# Mutating a minibinder against Helicobacter TsaB

The target is TsaB from an unclassified Helicobacter, a protein required to form threonylcarbamoyladenosine in tRNA. The sequence used may be a single domain of it. The site is a largely helical surface bordered by loops, with both hydrophobic and polar side chains.

Target sequence: MNTQQHKCDICLISVSSPILLGIYIDNKLIKKFESIGKTSDILPQLFSEVMNEYCINRVFYANGPGNFSALKLTHIFLQTLSIINNIELFCVDSFYFTKDDFIEAYGRIHFLKENNDIKTIKLESKQNAVFKLPFVLDATRFSNSCFPLYILPATIGV

Starting minibinder, 90 residues: MMTLEEILEEILKLGRKKDKSKDPKEKKKIKNQIIRLFAKFMAKLMGIKDEEEYQEYEKEFVEKYGNKNITLEKIEKQAKKIWPLFKYDQ

Modelled complex:
């Protein structure tokens, strides 16, 4: 029984592979995980491991854009977990976590963010975004109204 | 063997039945059913496949949450939020 665990906050980037999870105390990154695999396998493994050592207070995550199936599962997992463990959820779009201009959607279709608008564009070749966990967790950059950002191409070839 | 979508659908159906019932005993039975279904939902999300492990998980879940009306209200509210993700997409 872990009744006297330290409280932590989590930052989760699970919009594509690899999945990144950071553990934060006093808003500073103290430990991180980088995992390749199915979201359905990785999320429960990572959260179970964290919860063996810490009491999770808040989870900050990327709500998209990204891999559609990963976004759906991440949202369902976190919303369900928040009910069970009384965890507060905060989110921001995926572009907050990368310096790259494009995030892969499918094939040569990519997401881009311009003037706070996220849309799709077709590129000549596939571009892969590199995501990074922040060293300092700044809660003011996140929203507490979290829904997955399902951005679909408005038109392809029209 | 129920999918995540089927579990949520049943939770919502039972919630409506509970809200229309005027029998406190029936309401209590339905509340317990919803809690057990949500335990099943969470167990599937956690990748629990072993029946013995699932039974232990469900037992702990019901023991912790089975008598808390505020938890039931949260479960039903979240099921309503999550359900469209299985039926809606664009």
């Amino acid at each position: 029984m872990n009744t006297q665990q330290h409280k932590c906050d989590i930052c989760l980037i699970s919009v594509s592979s690899p999945i990144l999870l950071g553990i934060y105390i006093d808003n500073k990154l103290i430990k991180k995980f980088e995992s390749i695999g199915k979201t359905s396998d990785i999320l429960p493994q990572l959260f179970s491991e964290v919860m063996n050592e810490y009491c999770i207070n808040r989870v900050f995550y990327a709500n998209g854009p990204g891999n559609f199936s990963a976004l759906k599962l991440t949202h369902i997992f976190l919303q369900t977990l928040s009910i069970i463990n009384n965890i507060e959820l905060f989110c921001v779009d995926s572009f907050y976590f990368t310096k790259d201009d494009f995030i892969e959607a499918y094939g040569r279709i990519h997401f881009l963010k311009e003037n706070n608008d996220i849309k799709t564009i077709k590129l000549e070749s596939k571009q892969n975004a590199v995501f990074k966990l922040p060293f300092v967790l700044d809660a003011t950059r996140f929203s507490n109204s979290c829904f997955p950002l399902y951005i679909l191409p408005a038109t392809i070839g029209v | 063997m129920m999918t995540l979508e089927e579990i949520l659908e049943e939770i919502l159906k039972l919630g409506r039945k509970k809200d229309k019932s005027k029998d406190p005993k029936e309401k209590k039975k339905i509340k317990n059913q919803i809690i057990r279904l949500f335990a099943k939902f969470m167990a599937k999300l956690m990748g629990i496949k072993d029946e013995e492990e699932y039974q232990e998980y469900e037992k702990e879940f019901v023991e912790k949450y089975g008598n808390k009306n505020i938890t039931l209200e949260k479960i039903e509210k979240q099921a309503k939020k999550i359900w469209p993700l299985f039926k809606y997409d664009q």

All structures and outcomes here are model predictions, with no experimental measurement behind them. Each mutant is made from the incumbent, the best design so far, and compared with it. The starting design is the first incumbent, and it cannot be placed on the target with confidence.

## 1. F38D

F38D, in the binder's helix 2, gives a poorer predicted binder. A large hydrophobic ring becomes a small acid, which may remove useful packing surface, but neither version docks reliably enough to tell. The starting design stays.

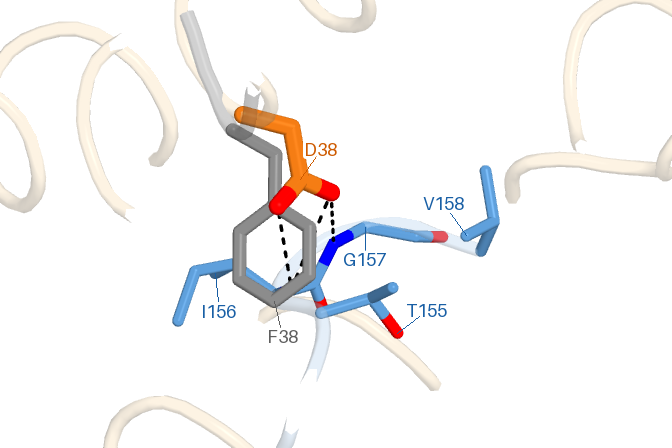
F38D near target T155, I156, G157 and V158, with the old binder overlaid on the new pose; close-ups show the old side chain gray, the new one orange and target residues blue. In every panel, a dashed line is a polar contact in that particular model; the text counts only contacts that most of the models share.

## 2. D89L

With D89L, in the binder's C-terminal loop, predicted binding is reduced. Leucine removes a negative charge, but placement is uncertain before and after, so no lost contact can be identified. The mutation is dropped.

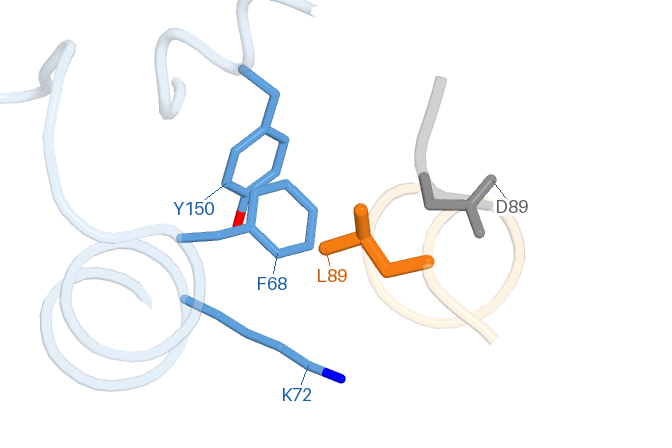
D89L with target F68, K72 and Y150.

## 3. Y65L

Y65L, in helix 3, leaves predicted binding essentially unchanged. Replacing the aromatic ring and hydroxyl with a smaller aliphatic group does not settle the binding mode, and tyrosine is retained.

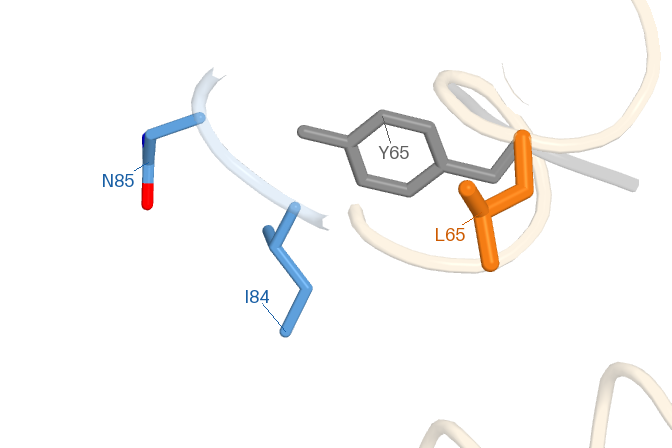
Y65L beside target I84 and N85.

## 4. F86W

The predicted effect of F86W, in helix 4, is negative. Tryptophan may be too bulky here, although no dependable pose is available to check this. The incumbent stands.

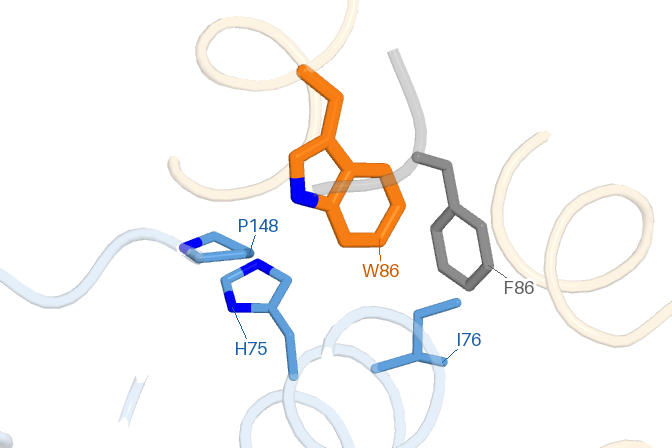
F86W near target H75, I76 and P148, with the old binder overlaid on the new pose.

## 5. L45R

The L45R mutant is expected to be a weaker binder. It puts a long, charged side chain in place of a hydrophobic one on helix 2. Docking remains ambiguous, so contacts offer no explanation. Leucine stays.

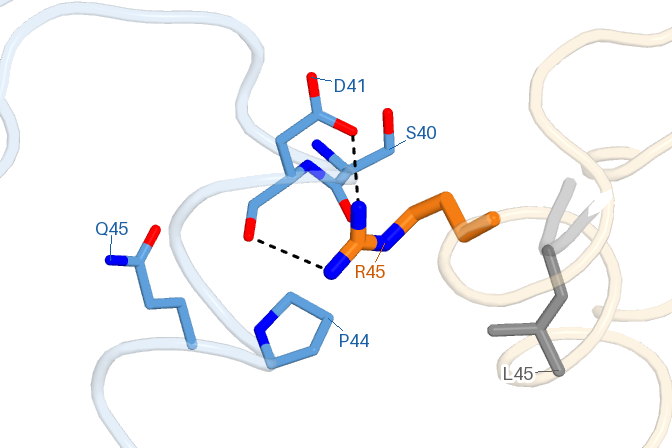
L45R near target S40, D41, P44 and Q45, with the old binder overlaid on the new pose.

## 6. F86Y

F86Y makes the modelled interaction weaker and is discarded. The pose is still unresolved. Both tyrosine and tryptophan add size and a polar group, so this helix 4 position may prefer a plain, nonpolar ring.

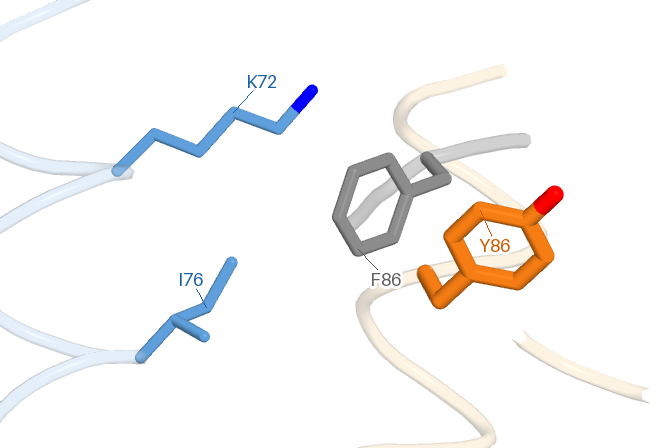
F86Y with target K72 and I76.

## 7. K74I

Predicted binding is reduced by K74I, in helix 4. A flexible, charged side chain becomes branched and hydrophobic, but without a trustworthy complex the cause is unclear. The starting design remains the incumbent.

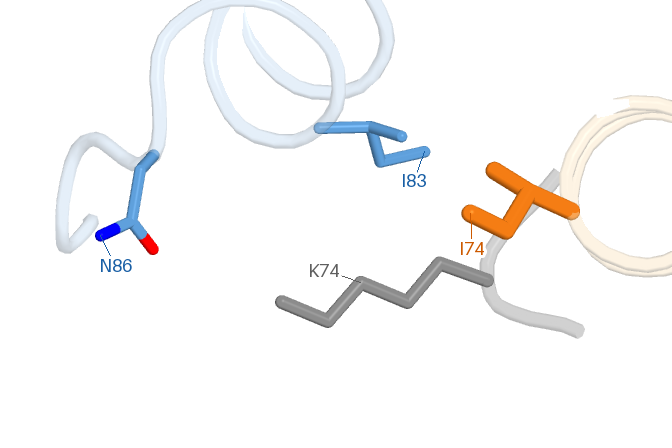
K74I beside target I83 and N86.

## 8. Q78N

Q78N, in helix 4, yields a better predicted binder. Where the glutamine design had no settled placement, the binder now takes a defined pose. Its N78 hydrogen-bonds to target T80 and the backbone of target Q79, and rests against target I83. Shortening the side chain by one methylene probably puts the amide at a more suitable distance. This mutant becomes the incumbent.

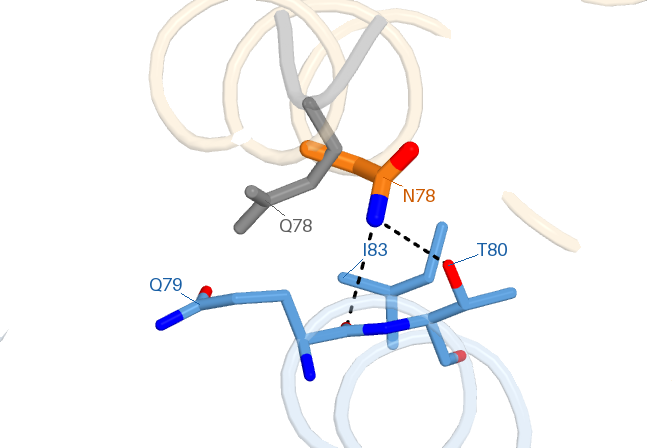
Q78N with target Q79, T80 and I83.

## 9. F41M

With F41M, in helix 2, the modelled interaction gets weaker. The incumbent's F41 lies against target I76, whereas the methionine mutant can no longer be placed reliably. A flexible chain seems a poor substitute for the broad, rigid ring, and F41 is kept.

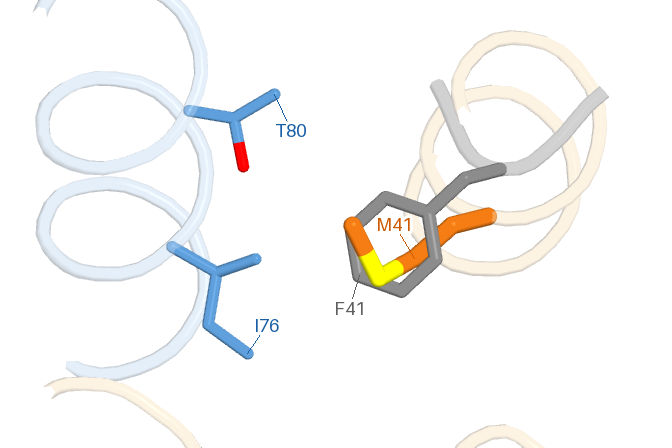
F41M beside target I76 and T80.

## 10. F41L

The F41L mutant is expected to be a much weaker binder. Again the defined pose disappears. Leucine and methionine are both hydrophobic, so the contact with target I76 apparently needs phenylalanine's size or flat shape as well. The incumbent is unchanged.

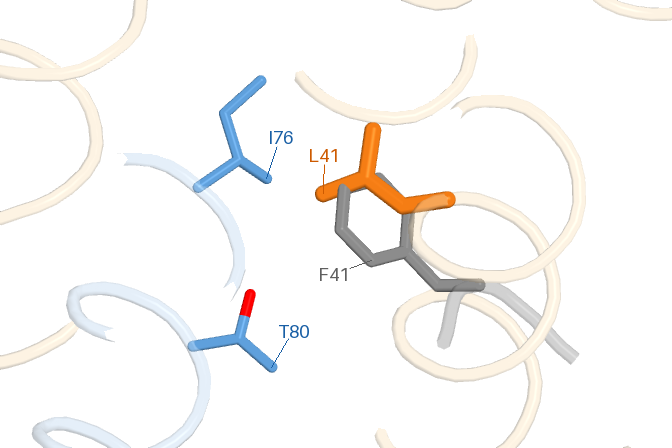
F41L beside target I76 and T80.

## 11. M46L

Predicted binding is improved by M46L, in helix 2. Methionine touches target P44 and F77, while leucine touches target S40 and P44. The less flexible leucine may fit this spot better, though the contacts do not clearly explain the gain, and binder N78 loses its hydrogen bond to the target's Q79 backbone. The mutation is carried forward.

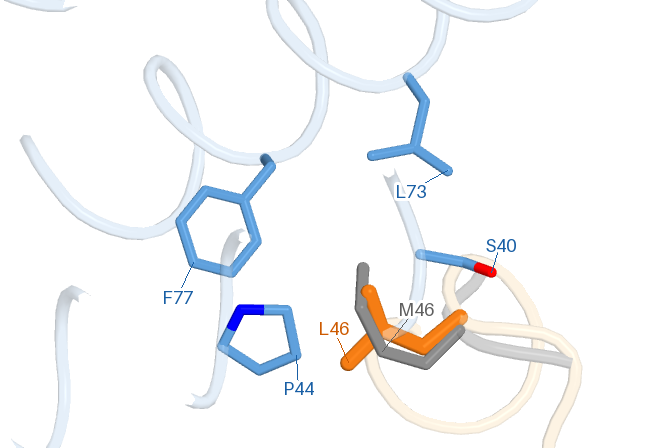
M46L among target S40, P44, L73 and F77.

## 12. K64R

K64R, in helix 3, has a positive predicted effect. Lysine hydrogen-bonds to target S48; arginine instead bonds to target N52 and lies along target M51. Its reach and broad guanidinium group plausibly suit this mixed surface. Elsewhere, binder N78 gains a hydrogen bond to the target's T80 backbone, and the backbone of binder L85 gains one to target K72. This is the new incumbent.

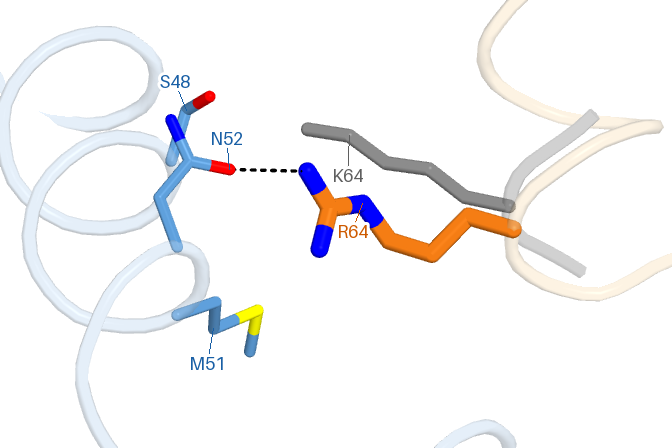
K64R with target S48, M51 and N52.

## 13. K74A

K74A gives a poorer predicted binder. Alanine still touches target I83, as lysine does, but the backbone hydrogen bond from binder L85 to target K72 is lost. Together with K74I, this suggests that lysine's length or charged tip matters on helix 4. Lysine stays.

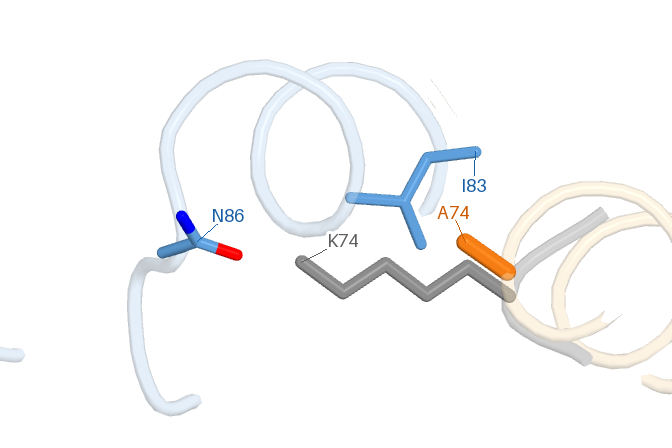
K74A beside target I83 and N86.

## 14. R64E

The modelled interaction gets far weaker with R64E. Arginine's packing against target M51 and hydrogen bond to target N52 vanish, and glutamate finds no stable partner. It is shorter than lysine or arginine and cannot normally donate hydrogen bonds, either of which could explain the loss. R64 is retained.

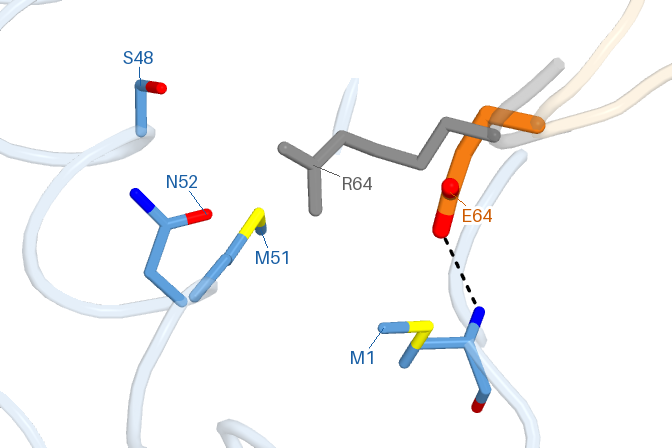
R64E near target M1, S48, M51 and N52.

## 15. Y65F and L85Y

Combining Y65F in helix 3 with L85Y in helix 4 improves predicted binding. Binder F65 keeps tyrosine's contacts with target I84 and N85 and adds target M51 and L81, a mostly nonpolar setting that plausibly suits a ring without a hydroxyl. Binder Y85 keeps leucine's packing against target K72, H75, F147 and P148 and reaches target I151, but gives up target I76 and the backbone hydrogen bond to K72.

Nearby, binder F86 now meets target I76, and binder K68 hydrogen-bonds to target N85. Binder P84 and Y88 lose touch with target F147 and Y150, respectively. Neither mutation is tested alone, so the credit is shared, and both enter the incumbent.

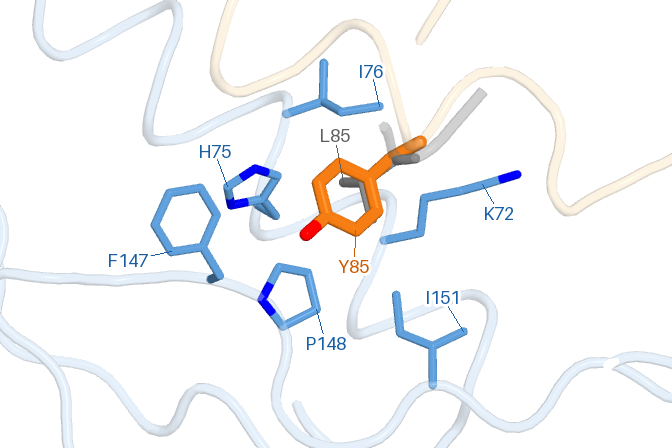
L85Y among target K72, H75, I76, F147, P148 and I151.

## 16. I70V and N78S

I70V, in the loop before helix 4, together with N78S makes a far poorer predicted binder. Binder I70 had touched target I84, while binder N78 had bonded to the target's T80 backbone and touched I83. Neither shorter replacement holds a lasting contact. The binder shifts, separating its L46 from target F77 and its F86 from target I76. This pair alone cannot show which mutation is responsible, and both are dropped.

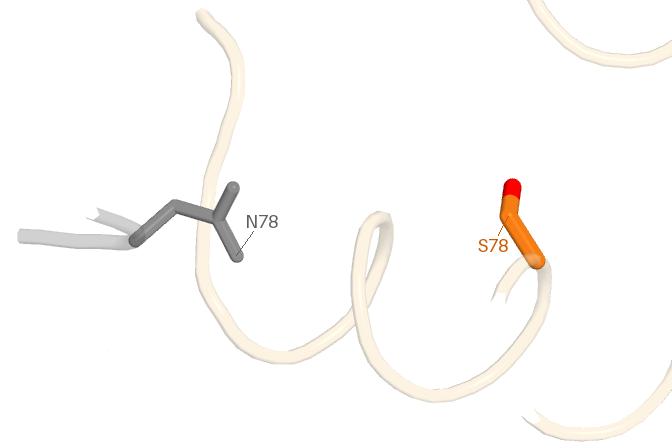
N78S with the old binder overlaid on the new pose, and no target residue close enough to draw.

## 17. N78S

N78S alone also greatly reduces predicted binding. Serine still touches target I83 but lacks the hydrogen bond to the target's T80 backbone, and binder L46 again leaves target F77. N78S therefore suffices for a large loss, leaving the effect of I70V unknown. Serine seems too short here and glutamine too long, so asparagine stays.

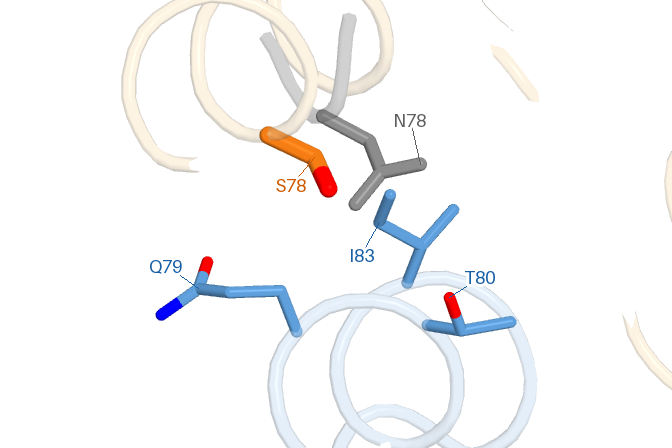
N78S with target Q79, T80 and I83.

## The resulting design

The best design is mutant 15, carrying M46L, K64R, Y65F, Q78N and L85Y. It is expected to be a much stronger binder than the start, and its interface is modelled with confidence.

Final sequence: MMTLEEILEEILKLGRKKDKSKDPKEKKKIKNQIIRLFAKFMAKLLGIKDEEEYQEYEKEFVERFGNKNITLEKIEKNAKKIWPYFKYDQ

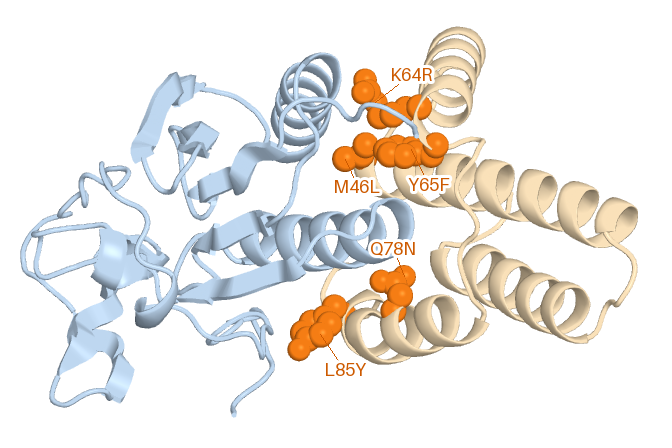
The final complex, with the target pale blue, the binder pale orange and the side chains that differ from the start as orange spheres.

## What this target wants

The predictions favor a hydrophobic center. From helix 2, binder F38, F41, M42 and L45 cover target L73, I76, F77, T80, I83 and I84, while binder L46 extends to target S40 and P44. Position 41 does best with phenylalanine. As a pair, binder F65 against target M51, L81 and I84 and binder Y85 against target H75, F147, P148 and I151 add favorable aromatic packing on either side.

Polar contacts appear to need the right reach. The models prefer asparagine at binder 78 for the target's T80 backbone, arginine at 64 for target S48 and N52, and lysine at 74, which in the final complex hydrogen-bonds to target N86. Binder D89 forms a salt bridge with target K72.

The predictions argue against smaller hydrophobic residues at binder 41, serine at 78, glutamate at 64 and nonpolar replacements at 74. They also disfavor charge at 38 or 45, larger rings at 86 and leucine at 89, though these lessons come from designs with uncertain poses and are more tentative.